User: The target is PglD N-terminal domain-containing protein.

Target sequence: MEWIVIFGAGGHAQVLIDILELMGVYRIAGIYDDSPSLVGKFIAGYPVLGLIDSKLVAQKGIIGVGVNHHRENIAKKVMKYNPDFEFVNAVHPSAIIGKNVTLGAGTAVMAGSVINPNAVIGPHSIINTMASVDHDCVLEPFASVAPGAHLGGNVYVGARTFIGMSATVIHGIHIGHDTVIGAGATVVKDIPNHVVAYGSPAKPVRGRVMNERYL

Starting binder: MKKYKDLSEEEKEYVEMVLDALSKEGLRTMYEILKRAAKSKKEFRRQGRRPFLFLEYYDEIEKRFK

A model of the two together, with the target as the first chain:
């Protein structure tokens, strides 16, 4: 079994570690995190080996940070210092993945989720617990679908966009990049880039910048 | 509880990889955590190999500080 490393030491990293152990195809060597006080400590039974820009003990791994723009920044940093690094996927054994689905490098597909045929999941995207992505959806890189959210067929989700917990998006909707769909929203019309939208029916309620906190 | 000398070659290789990766400060932090854990023997219900390896490695880590 190949060695892998985990970037990030928070709650999302712990969920990924649990999934990777259940998959049983990788050996986790340790964790890298930019909190110096964590180095030498154990997270989920694995040692924190150093900061993210440290020499890596393996050239494969996954980013365990849930915030989309933060995950993207870590991916860029890892590749800057390790141009041959390979991001792997964490796919929970209970996930149901349909025919002809593309999973980009570094994706996470959590317990109980469903991805139906022909969906394209961009690199470093997250399909969280019990979420569903129907046929022919396209998620751009670093997008995330929060627990219990549901996308209808032929939905497009722009880069770094967050689909909030238990949100529902009907068939054929285009959601722009760097957008936040609020928890429980019902999306029945296209949503532009750089907005926060919520409600039933969901409406843009304000603009936002990429690094604005949303979790 | 196994001693370091009783670990498999694979276990020794993993442990050495971790120790070589850690800074001196990181190794000191790990040592202090394992020292406390070694005094509390109630933590051995877990069946995972990774935490157990580092507890079994405590004596070797101690040599590196002495």
């Amino acid at each position: 079994m190949e060695w892998i490393v985990i970037f990030g030491a928070g709650g999302h990293a712990q969920v990924l570690i649990d999934i990777l152990e259940l998959m049983g195809v990788y050996r986790i060597a340790g964790i890298y995190d930019d909190s110096p006080s964590l180095v030498g400590k154990f997270i989920a039974g694995y040692p924190v080996l150093g900061l993210i820009d440290s020499k890596l003990v393996a050239q494969k791994g996954i980013i365990g940070v849930g915030v989309n723009h933060h995950r993207e920044n870590i991916a860029k940093k890892v590749m800057k210092y390790n141009p041959d690094f390979e991001f792997v996927n964490a796919v929970h054994p209970s996930a149901i993945i349909g025919k002809n689905v593309t999973l980009g490098a570094g994706t996470a597909v959590m317990a109980g989720s469903v991805i139906n045929p022909n969906a394209v999941i961009g690199p470093h995207s997250i399909i969280n617990t019990m979420a569903s992505v129907d046929h022919d959806c396209v998620l751009e890189p670093f997008a995330s679908v929060a627990p219990g959210a549901h996308l209808g067929g032929n939905v497009y989700v722009g880069a770094r966009t967050f689909i909030g917990m238990s949100a529902t998006v009907i068939h054929g909707i285009h959601i722009g990049h760097d957008t936040v769909i609020g928890a429980g929203a019902t999306v029945v019309k296209d949503i532009p880039n750089h907005v926060v939208a919520y409600g039933s029916p969901a409406k843009p309620v304000r603009g936002r910048v990429m690094n604005e906190r949303y979790l | 509880m196994k001693k370091y000398k009783d670990l498999s070659e694979e276990e020794k290789e993993y442990v050495e990889m971790v120790l070589d990766a850690l800074s001196k400060e990181g190794l000191r932090t790990m040592y202090e955590i394992l020292k406390r854990a070694a005094k509390s023997k109630k933590e051995f219900r877990r069946q995972g190999r990774r935490p157990f390896l580092f507890l079994e490695y405590y004596d070797e880590i101690e040599k590196r500080f002495k």

Every structure and every effect on binding here is computed, not measured.

I'm deciding whether to order the M17L, V18L mutant. Does it bind better or worse than the starting binder?

Reply: Far worse; predicted binding drops sharply. In the binder's first helix, Met17 lies against the target's Trp3 and Val57, and Val18 against its Pro47 and Leu49. With both swaps, the binder can't be placed reliably. Leucine keeps both sites hydrophobic, so shape may be the trouble: it is less flexible than methionine and larger than valine. Neither swap can be blamed alone, and the starting binder remains the incumbent.

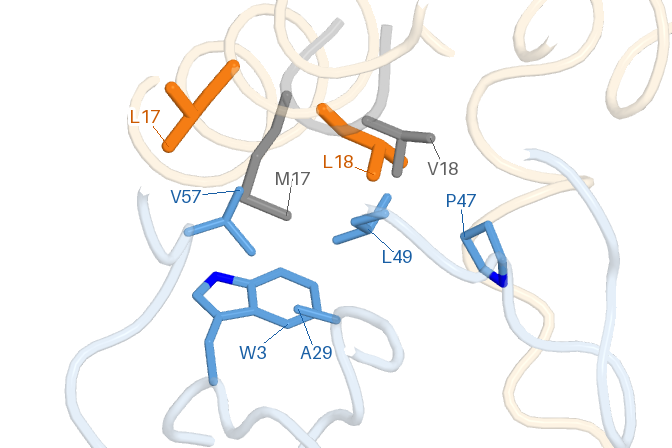
The M17L and V18L swaps, with old side chains in gray, new ones in orange, and the target's Trp3, Ala29, Pro47, Leu49 and Val57 in blue. In every panel, a dashed line is a polar contact in that particular model; a bond that most other predictions lack is treated as absent in the text.

User: Is binding preserved, improved or reduced following Y14H?

Reply: Greatly reduced, in the prediction. Tyr14, also in the first helix, rests against the target's Trp3 and Ala29 and hydrogen-bonds to the backbone of that alanine. The mutant has no dependable bound arrangement. Histidine's smaller, more polar ring probably covers this hydrophobic patch less well.

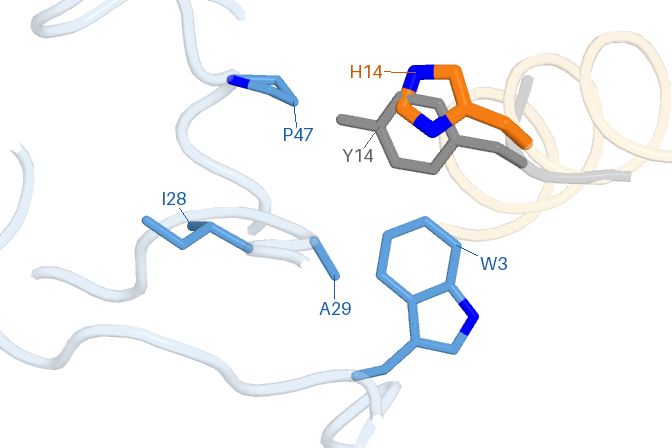
Y14H, with the mutant overlaid on the earlier design's pose, beside the target's Trp3, Ile28, Ala29 and Pro47.

User: Would the Y4F, Q47F mutant bind better or worse than the incumbent?

Reply: Better than the incumbent, as modelled. Binder position 4, in a loop, has no lasting contact with the target as either tyrosine or phenylalanine. Gln47, in the third helix, has none either, but Phe47 settles against the target's Ala44 and Gly45. Such small loop residues leave room for a flat ring to approach the backbone. That may explain the gain, though the swaps aren't tested separately. Both carry forward in the new incumbent.

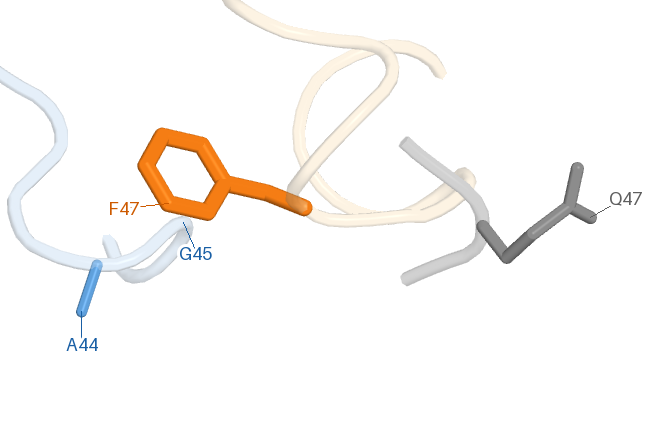
Q47F, with the old binder overlaid on the new pose, beside the target's Ala44 and Gly45.

User: If I order L22F with F54N, should I expect better or worse binding?

Reply: Much worse; predicted binding falls steeply. The binder's Leu22, in a loop, meets the target's Leu49, while Phe54, in the fourth helix, leans on the target's Phe42. No trustworthy complex emerges for the mutant. A bulky ring at 22 might crowd its neighbor, and a small polar asparagine at 54 would give up aromatic packing. Either or both could be responsible.

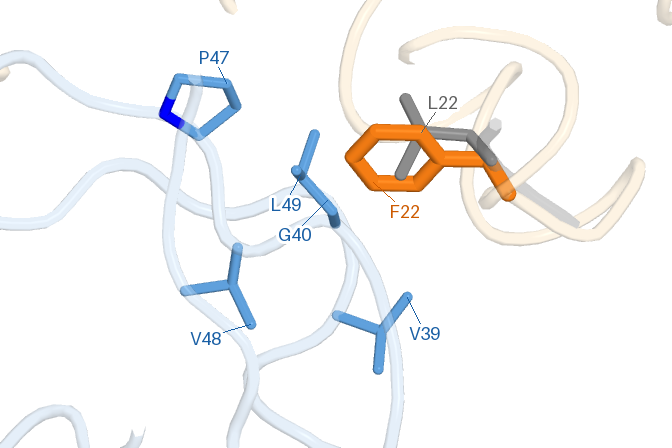
L22F near the target's Val39, Gly40, Pro47, Val48 and Leu49.

User: Do G26S and L34F together preserve, improve or reduce binding?

Reply: They reduce predicted binding severely. Both sit in the binder's second helix, where Gly26 just grazes the target's Val39 and Gly40, and Leu34 brushes its Phe42. The mutant's placement is too uncertain to read new contacts from. Each swap adds bulk near the target, so there may be too little room at one site or both.

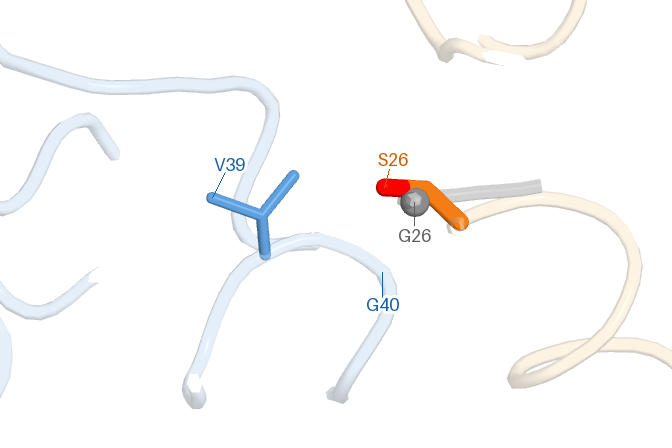
G26S beside the target's Val39 and Gly40.

User: Would Y14H bind better or worse now that the incumbent carries Phe4 and Phe47?

Reply: Far worse than the incumbent, by prediction. Tyr14 still holds the target's Trp3 and Ala29, backbone hydrogen bond included, and the histidine mutant again finds no convincing way to sit on the target. The earlier gain apparently can't make up for losing the tyrosine.

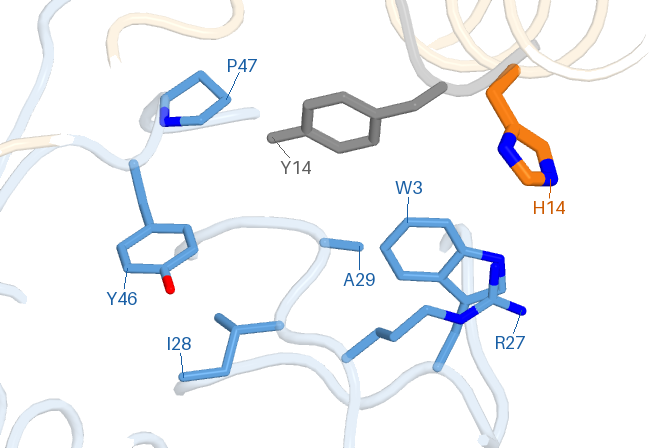
Y14H, with the mutant superposed on the earlier design's pose, among the target's Trp3, Arg27, Ile28, Ala29, Tyr46 and Pro47.

User: I'm considering ordering I33V. Does it bind better or worse?

Reply: Better; predicted binding improves. In the incumbent, Ile33 of the second helix contacts only the target's Lys41, although in the starting binder it also reaches Phe42. Val33 lies against both. Valine keeps the branched, hydrophobic character with one carbon fewer, which may let the helix sit more comfortably on this target strand. I33V joins Y4F and Q47F in the incumbent.

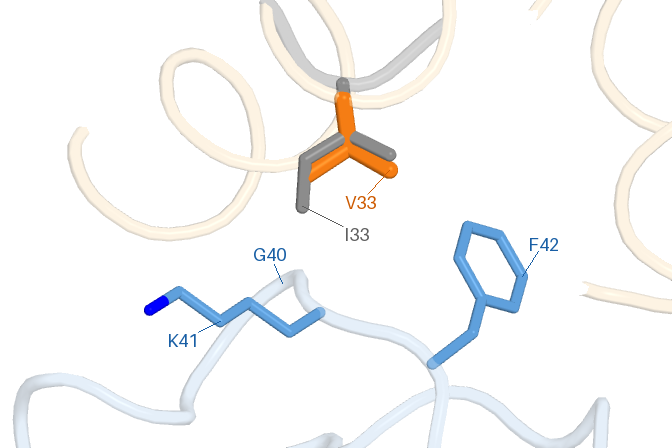
I33V beside the target's Gly40, Lys41 and Phe42.

User: Is binding preserved, improved or reduced following K35R?

Reply: Preserved; the prediction is about the same. Neither lysine nor arginine at this second-helix position engages the target consistently. The swap also keeps the positive charge, so it plausibly disturbs little. The incumbent keeps Lys35.

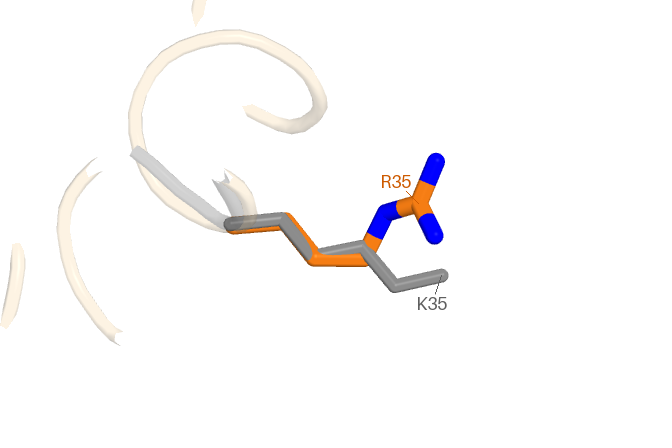
K35R, with no target residue close enough to be drawn.

User: Would the R46I mutant bind better or worse than the incumbent?

Reply: Worse than the incumbent, as computed. Position 46, in the binder's third helix, makes no sustained target contact before or after, so the contacts don't explain the drop. Isoleucine removes a charge and favors helices less than arginine does, which might affect the binder's own structure.

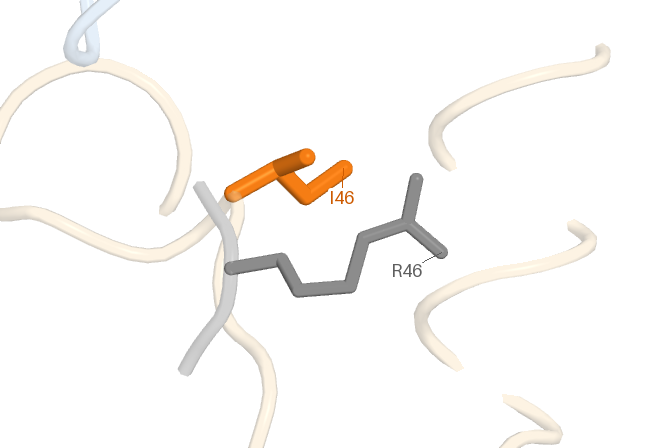
R46I, with no target residue near enough to appear.

User: What about ordering Y14H with Val33 in place? Better or worse?

Reply: Worse; predicted binding drops. This time His14 keeps the tyrosine's packing against the target's Trp3 and Ala29, along with the hydrogen bond to the Ala29 backbone. The binder even adds contacts: its Glu10 lies against the target's Arg27, and its Glu13 touches and hydrogen-bonds to Trp3. The contacts alone therefore don't account for the loss. Tyrosine's larger, less polar ring may make better use of the same partners.

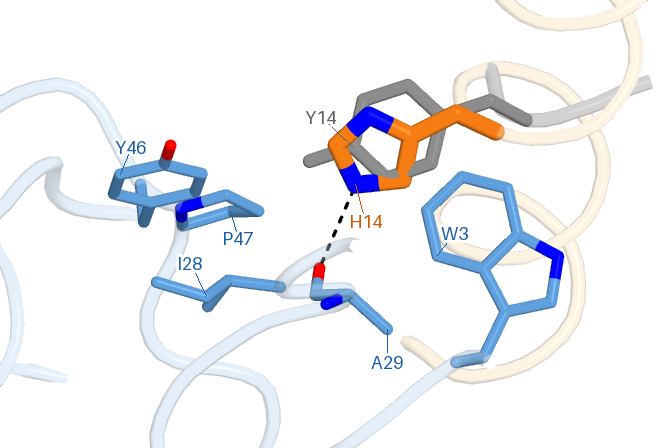
Y14H beside the target's Trp3, Ile28, Ala29, Tyr46 and Pro47.

User: Does Y57W leave binding preserved, improved or reduced?

Reply: Reduced, according to the prediction. Neither Tyr57 nor Trp57, in the binder's fourth helix, stays in touch with the target, so the interface offers no direct explanation. The larger ring could disturb packing within the binder, but that is conjecture.

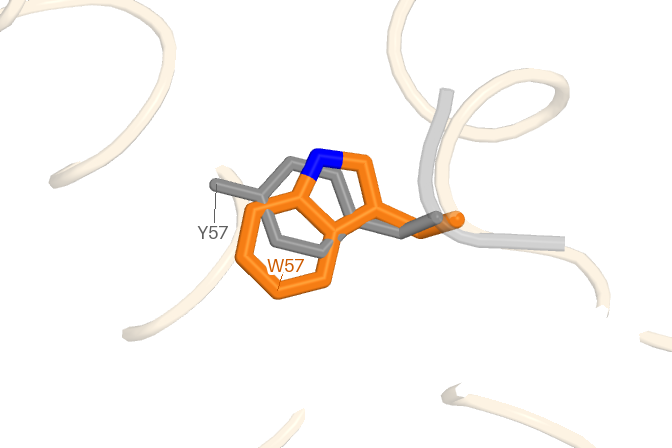
Y57W, with no target residue within drawing range.

User: Would E16R bind better or worse than the incumbent?

Reply: Worse, as modelled. Position 16 is in the binder's first helix, next to Met17, but neither glutamate nor arginine there has a regular partner on the target. Reversing the charge might upset the binder's internal electrostatics; the contacts themselves show no cause.

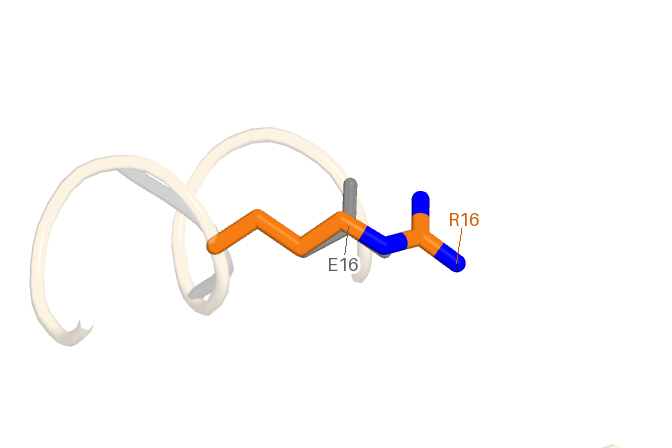
E16R, with no target residue close enough to show.

User: Suppose I order Y14H and Y57W together. Is binding better or worse?

Reply: Far worse; predicted binding drops heavily. His14 retains the packing against the target's Trp3 and Ala29 and the backbone hydrogen bond, and position 57 still has no stable target contact. The binder's Arg49 gains a salt bridge to the target's Glu21, yet that doesn't rescue the mutant. Each swap alone is unfavorable in this incumbent, and their costs seem to accumulate in a way the contacts don't reveal.

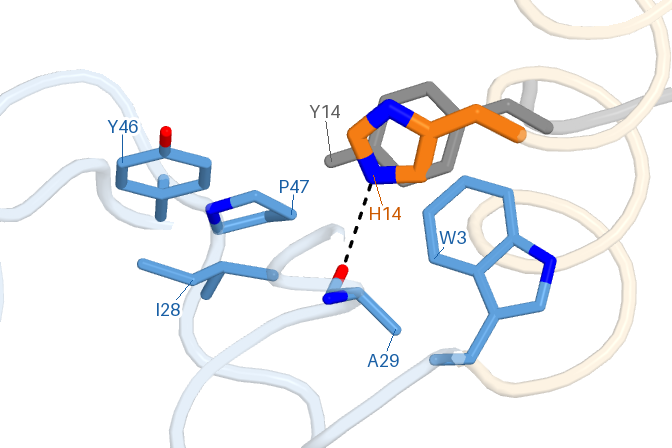
The Y14H swap of this pair, near the target's Trp3, Ile28, Ala29, Tyr46 and Pro47.

User: Is binding preserved, improved or reduced following R46I with Y57W?

Reply: Reduced, by prediction. Unlike the arginine it replaces, the binder's Ile46 skims the target's Phe42 and Gly45, while position 57 remains unengaged. Elsewhere, the binder's Arg50 loses both its hydrogen bond to the target's Tyr46 and its packing against that residue. A glancing hydrophobic touch seems a poor exchange, although each swap also lowers predicted binding alone, without that loss.

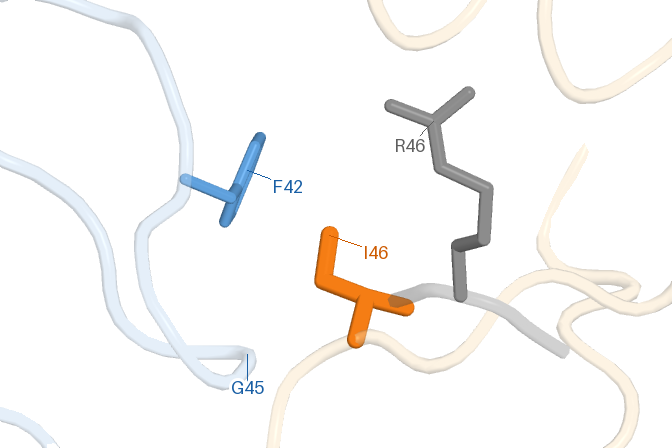
R46I, with the old binder superposed on the new pose, beside the target's Phe42 and Gly45.

User: Would the V18F mutant bind better or worse than the incumbent?

Reply: Far worse than the incumbent, in the prediction. Val18, in the first helix, fits against the target's Pro47 and Leu49, and with phenylalanine there the binder has no credible placement. The ring is probably too large for the space. The earlier mutant containing V18L is consistent with that reading, though it also changes Met17.

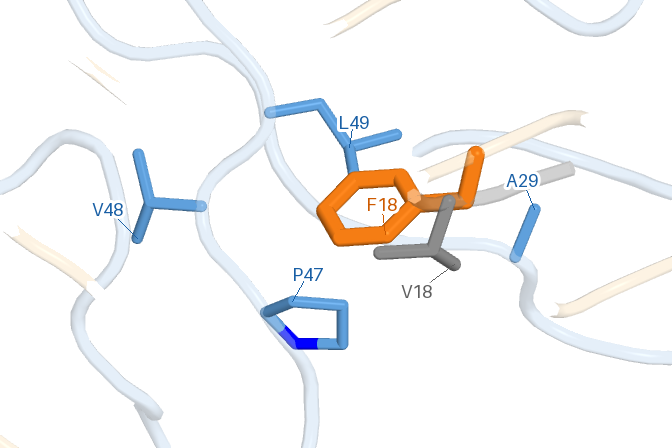
V18F, with the mutant overlaid on the earlier design's pose, near the target's Ala29, Pro47, Val48 and Leu49.

User: Which design comes out best overall?

Reply: The one carrying Y4F, Q47F and I33V. It is predicted to bind far better than the starting binder, and its interface is modelled with confidence.

Its sequence: MKKFKDLSEEEKEYVEMVLDALSKEGLRTMYEVLKRAAKSKKEFRRFGRRPFLFLEYYDEIEKRFK

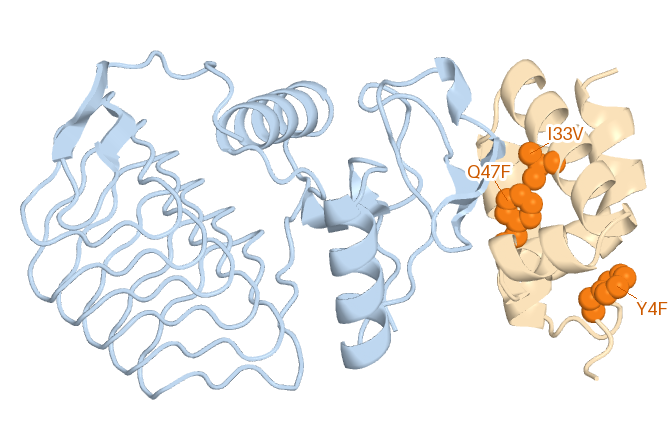
The whole final complex, with the target in pale blue, the binder in pale orange, and the side chains that differ from the start as orange spheres.

User: What does this target want from a binder?

Reply: The predictions favor closely sized hydrophobic side chains, flanked by polar contacts. On the binder's first helix, they favor Tyr14 against the target's Trp3 and Ala29, with a hydrogen bond to the backbone, and a compact Val18 against its Pro47 and Leu49. The binder's flexible Met17 covers the target's Trp3 and Val57, and its Leu22 meets Leu49, though these two are changed only alongside other swaps.

The other main patch runs from the target's Val39 to Gly45 and centers on Phe42. The binder covers it with Thr29, Met30, Val33, Pro51 and the aromatic Phe54, and valine is favored over isoleucine at 33. Phenylalanines at binder positions 4 and 47 are favored as a pair, although neither is among the final design's main contacts. At the edges, the binder's Glu10 forms a salt bridge with the target's Arg27, and its Arg50 pairs with the target's Glu21 and hydrogen-bonds to Tyr46. Neither charge is tested by a direct swap.

The predictions disfavor histidine at binder position 14, even when contacts survive, and a large ring at 18, as well as the pairs M17L with V18L, L22F with F54N, and G26S with L34F. They also favor keeping the binder's Glu16, Arg46 and Tyr57: none holds on to the target, yet E16R, R46I and Y57W each weaken predicted binding.